The target is a putative bacterial peroxidase: MARIKVIDQIEATGRLKEIYDDLIQKRGQLAEVHKIQSLRPESIVKHIDLYMEIMFSKSELSRAEREMMAIVTSVSNNCHYCQIHHSQALNNYWKDEERLLKLRNNYFNANLSDRELLLCRFAENLTIKPDDFKEPDIIDNLKKTGLSDEAILDATLVVAYFNFVNRIVLSLGVNLENNQGTGYKY

The starting design is a 68-residue minibinder: MTKQEKKQAKIEYQAQKSILQEKMEIVNKAIKKTGDEEDRKALKKILQKLERAYDDVEYDYMQKIMGR

All structures here come from modelling, and the effects on binding are predictions from those modelled interfaces, not measurements.

## Arginine 68

What does R68Y do at the binder's tip, where the arginine has no steady contact with the target? It is predicted to strengthen binding, and the variant becomes the running best. The tyrosine rests on target M52, and binder M66 now meets target K26. The ring probably helps by covering nonpolar surface.

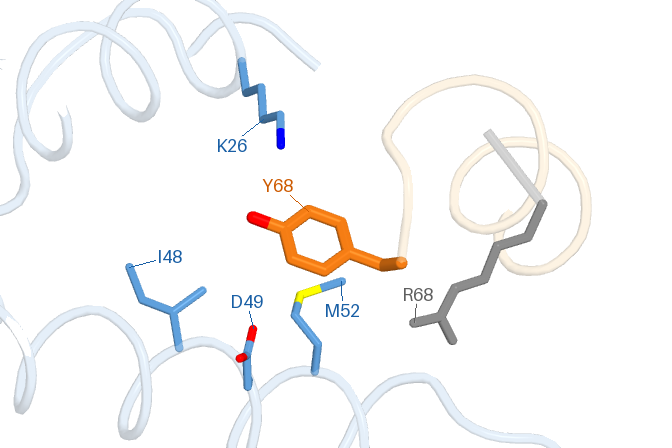
R68Y is shown near target K26, I48, D49 and M52 (blue), with the old side chain (gray) overlaid on the new (orange). These views use one predicted model apiece and draw its polar contacts as dashes; the description keeps to bonds found in a majority of the models.

## Tyrosine 59

Binder Y59 lies against target S57 and K58. Does Y59F, which removes its hydroxyl, matter? The mutation is predicted to be tolerated, without gain, so it is not kept. Phenylalanine touches both residues, suggesting that the hydroxyl is dispensable.

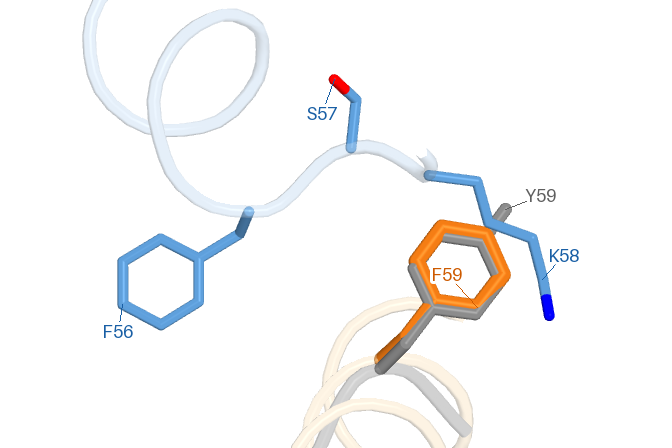
Y59F is shown with target F56, S57 and K58.

## Glutamine at 59

What if Y59Q replaces that ring on target S57 and K58 with an amide? This too is predicted to be tolerated, and tyrosine stays. Glutamine still touches K58 and donates a hydrogen bond to the target's F56 backbone. That bond may offset losing both the S57 contact and binder D56's salt bridge to K58.

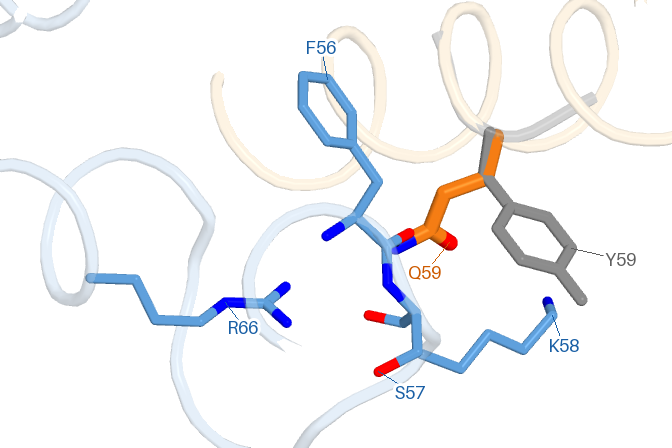
Q59 of the Y59Q variant appears beside target F56, S57, K58 and R66.

## Glutamine 63

Can Q63H make a difference when binder Q63 has no lasting target contact? It is predicted to be advantageous and joins the running best. Histidine makes no steady contact in this model either, but binder Y68 now reaches target K26. Any benefit seems indirect, and the contacts do not establish its cause.

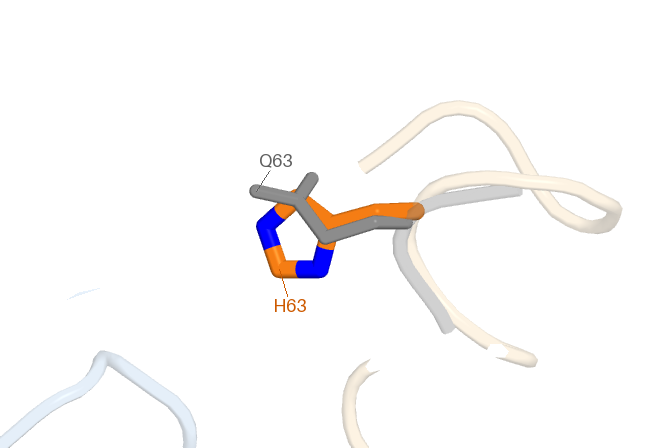
Q63H is shown with no target residue close enough to draw.

## Methionine 62

Binder M62 nestles against target M52, F56 and Y186. How does the polar M62Q fare? Predicted binding barely changes, so methionine remains. Glutamine keeps M52 and F56, loses Y186 and hydrogen-bonds to target R27. Among other shifts, binder E58 loses its salt bridge to target R63. Gains and losses seem to cancel.

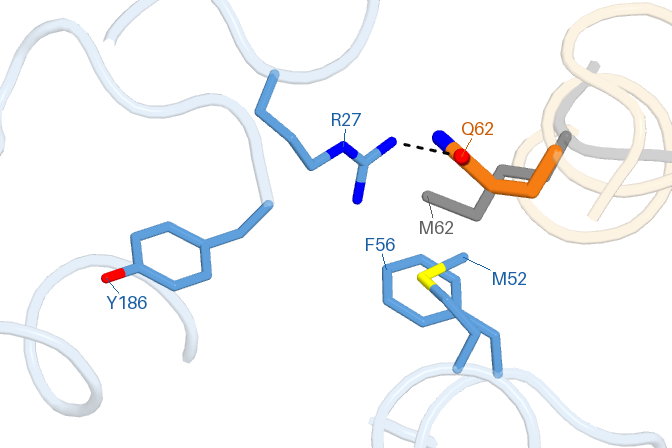
M62Q is shown among target R27, M52, F56 and Y186.

## Glutamate 51

What follows from E51N, which shortens and neutralizes a binder side chain lying on target Y93? The swap is predicted to be tolerated but is not adopted. Asparagine also leans on Y93, so this contact apparently needs no charge.

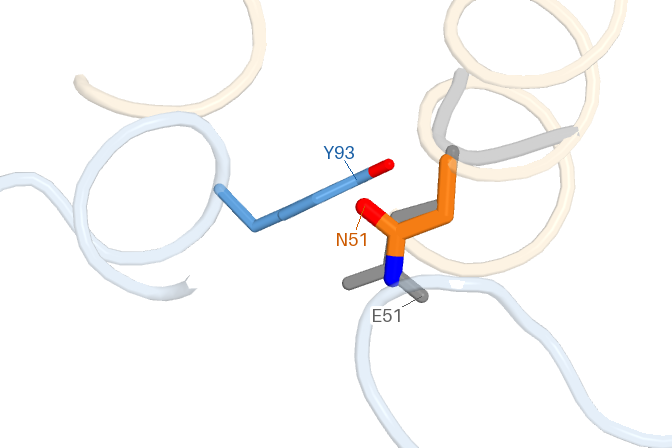
E51N is shown next to target Y93.

## Lysine 17

Binder K17 hydrogen-bonds to the backbone of target Y186. What does K17Q change? No real effect on binding is predicted, and lysine stays. Glutamine finds no steady partner, which suggests that this bond to the target's flexible-looking end contributes little.

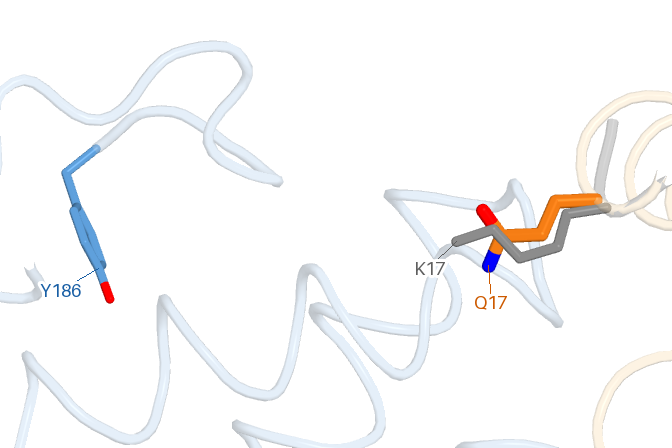
K17Q is shown near target Y186.

## Asparagine 28

How does the much larger tryptophan of N28W compare with binder N28, which hydrogen-bonds to the target's Y93 backbone? It is predicted to be tolerated, leaving the running best unchanged. Tryptophan instead hydrogen-bonds to target D96 and touches D96, R99 and N111. These polar neighbours may offer a greasy ring little reward.

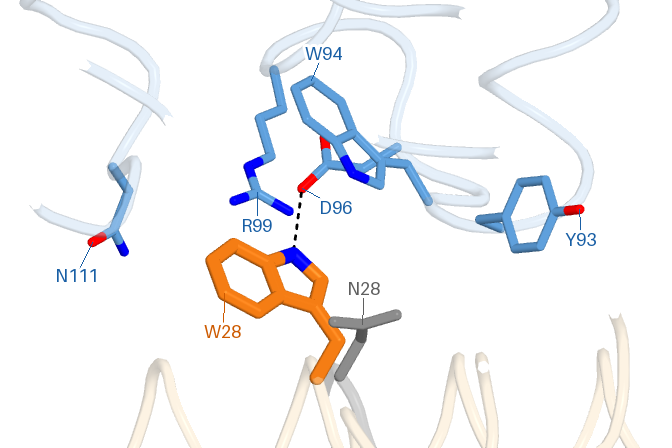
N28W is shown with target Y93, W94, D96, R99 and N111.

## Leucine at 59

Where the binder's tyrosine meets target S57 and K58, what does Y59L bring? It is predicted to weaken binding sharply and is discarded. Leucine retains only K58. The binder also loses D56's salt bridge to K58, E58's contact with target F56, and Y68's with target K26. Glutamine lost that bridge harmlessly, so the likelier trouble is that branched leucine supplies neither a flat ring nor a compensating hydrogen bond.

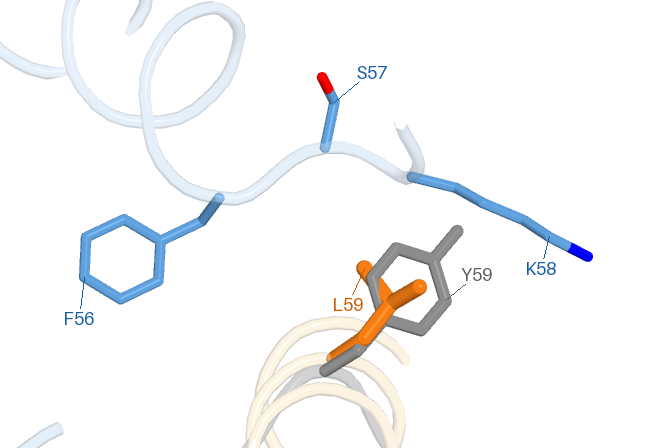
Y59L is shown beside target F56, S57 and K58.

## Glutamate 25

Binder E25 sits against target K95. Does E25V, removing the charge, shift the outcome? The prediction is essentially unchanged, and glutamate is retained. Valine still touches K95. Binder R52 gains a hydrogen bond to the target's S59 backbone, while binder Q21, N28 and E51 lose contacts around target Y93 and K95. Charge at 25 appears optional.

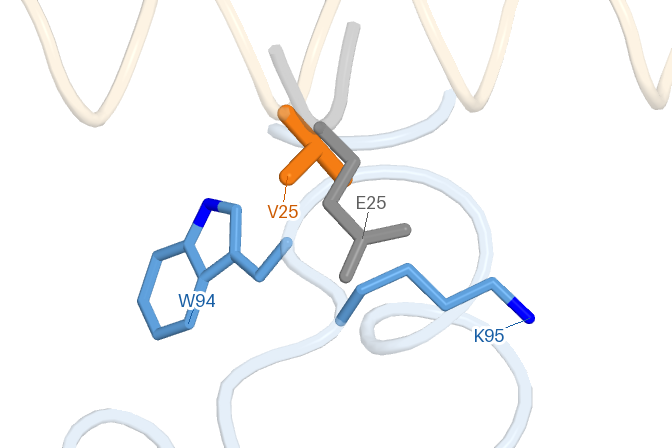
E25V is shown with target W94 and K95.

## Lysine 10

What comes of K10R, given that binder K10 only grazes target Q25 and K185? It is predicted to be tolerated and is set aside. Arginine rests on K185, and binder Q14 hydrogen-bonds to that residue's backbone. Repulsion between the two positive charges may cancel the added contact.

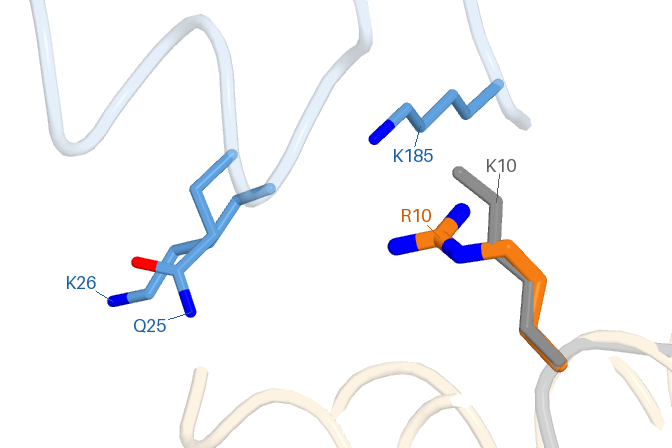
K10R is shown near target Q25, K26 and K185.

## Glutamate 58

Binder E58 presses on target F56 and forms a salt bridge with target R63. What happens when E58A trims it to a methyl group? The mutation is predicted to be damaging, so it is dropped. Alanine holds neither partner. Since M62Q lost the same bridge without penalty, the F56 contact may be the greater loss.

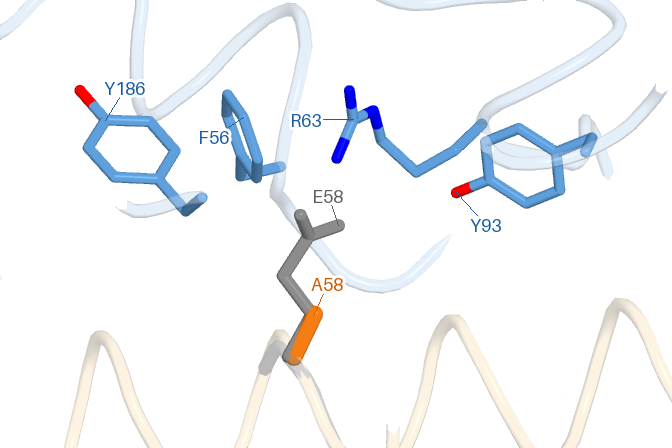
E58A is shown with target F56, R63, Y93 and Y186.

## Glutamate at 62

How does M62E do, placing a negative charge where the binder's methionine touches target M52, F56 and Y186? Binding is predicted to strengthen, making this the running best. Glutamate stays against M52 and F56 while forming salt bridges with target R27 and K185. Binder Y13 also engages K185, though E58's bridge to target R63 goes. Similarly shaped glutamine brought no gain, so the charge is probably responsible.

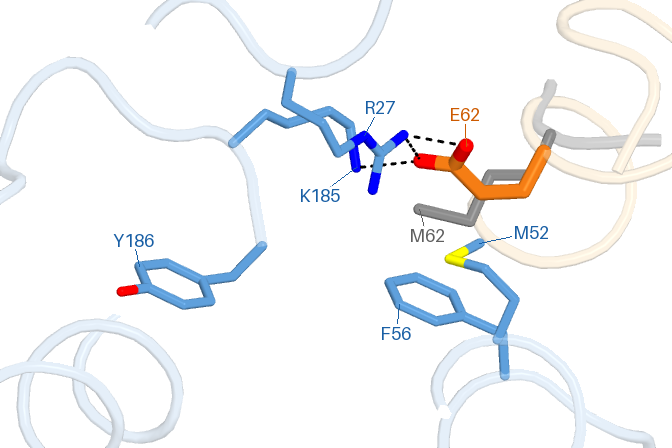
M62E is shown among target R27, M52, F56, K185 and Y186.

## Methionine 66

Binder M66 lies along target K26 and hydrogen-bonds to it through its own backbone. What is the effect of M66Y? It is predicted to be severely damaging, and methionine stays. Tyrosine touches K26, but the hydrogen bond disappears, as do binder Y61's contact with target K185 and binder Y68's with target I48. The rigid ring may displace this end of the binder.

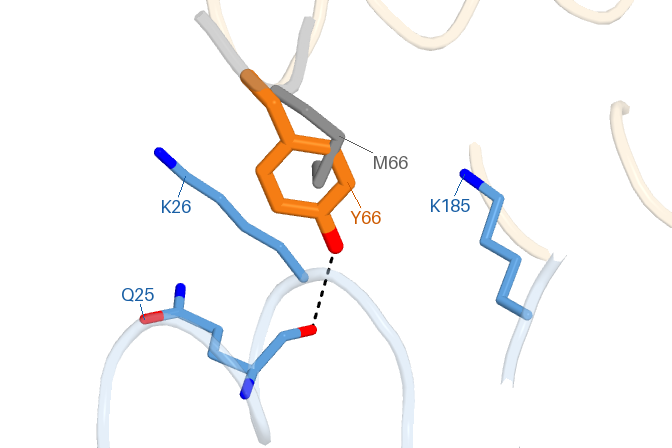
M66Y is shown with target Q25, K26 and K185.

## Aspartate at 66

And M66D, which puts an acid in place of the methionine on target K26? It is predicted to weaken binding greatly and is also rejected. Aspartate preserves both the contact and the backbone hydrogen bond, yet forms no salt bridge. Binder E58 switches from target K185 to R63, and binder Y61 again loses K185. Together, the two variants suggest that methionine's long, flexible, nonpolar chain helps seat this region.

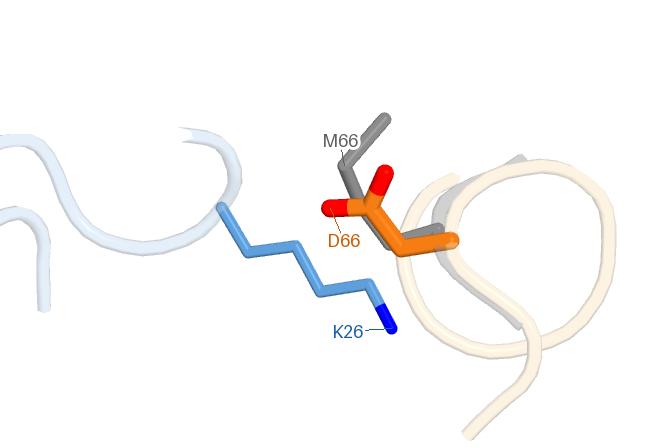
M66D is shown beside target K26.

## Isoleucine 19

Does I19V matter at a binder position with no persistent target contact? It is predicted to be tolerated, with no gain, and is not carried forward. Valine also stays clear of the target, so the missing carbon probably goes unnoticed.

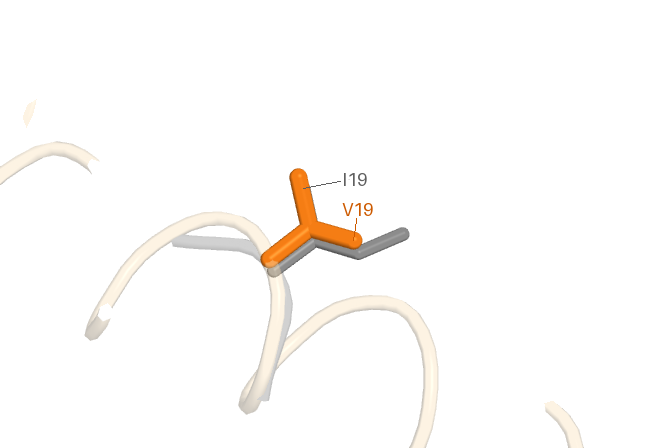
I19V is shown with no target residue near enough to draw.

## What this target wants

The best design overall carries R68Y, Q63H and M62E, and is predicted to bind far more strongly than the start: MTKQEKKQAKIEYQAQKSILQEKMEIVNKAIKKTGDEEDRKALKKILQKLERAYDDVEYDYEHKIMGY

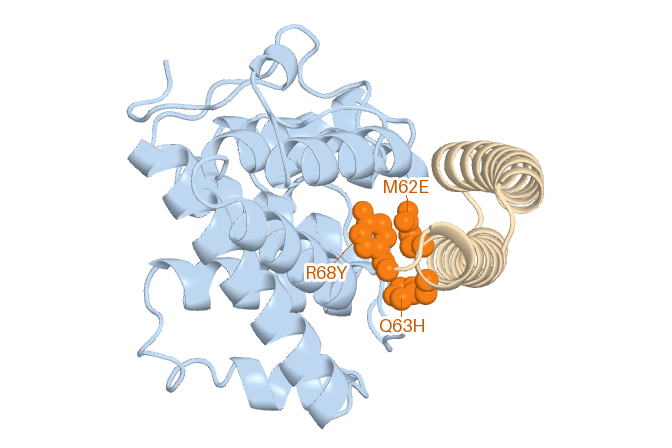
The final complex shows the target in pale blue and the binder in pale orange, with changed side chains as orange spheres.

The predictions favor a binder whose second helix and tail cover the target's M52 and F56 while pairing acids with nearby positive charges. Glutamate at binder position 62 does both, reaching target R27 and K185. Position 58 favors glutamate over alanine, and in the final model it touches target F56 and pairs with K185. Tyrosine at 68 spans target K26, R27, I48 and M52. Histidine is preferred at 63, where it ends up against target F56. Methionine suits 66, and 59 accepts an aromatic ring or glutamine.

A second patch surrounds target Y93, contacted by binder M24, N28, E51, Y54 and D55, with binder K32 pairing with target D96 nearby. Mutations tried here, at 25, 28 and 51, make little predicted difference, as do those at 10, 17 and 19.

The predictions argue against leucine at 59, alanine at 58, and tyrosine or aspartate at 66. A nearby target lysine is not enough to justify an acid: the favored one, at 62, forms salt bridges while keeping its nonpolar contacts.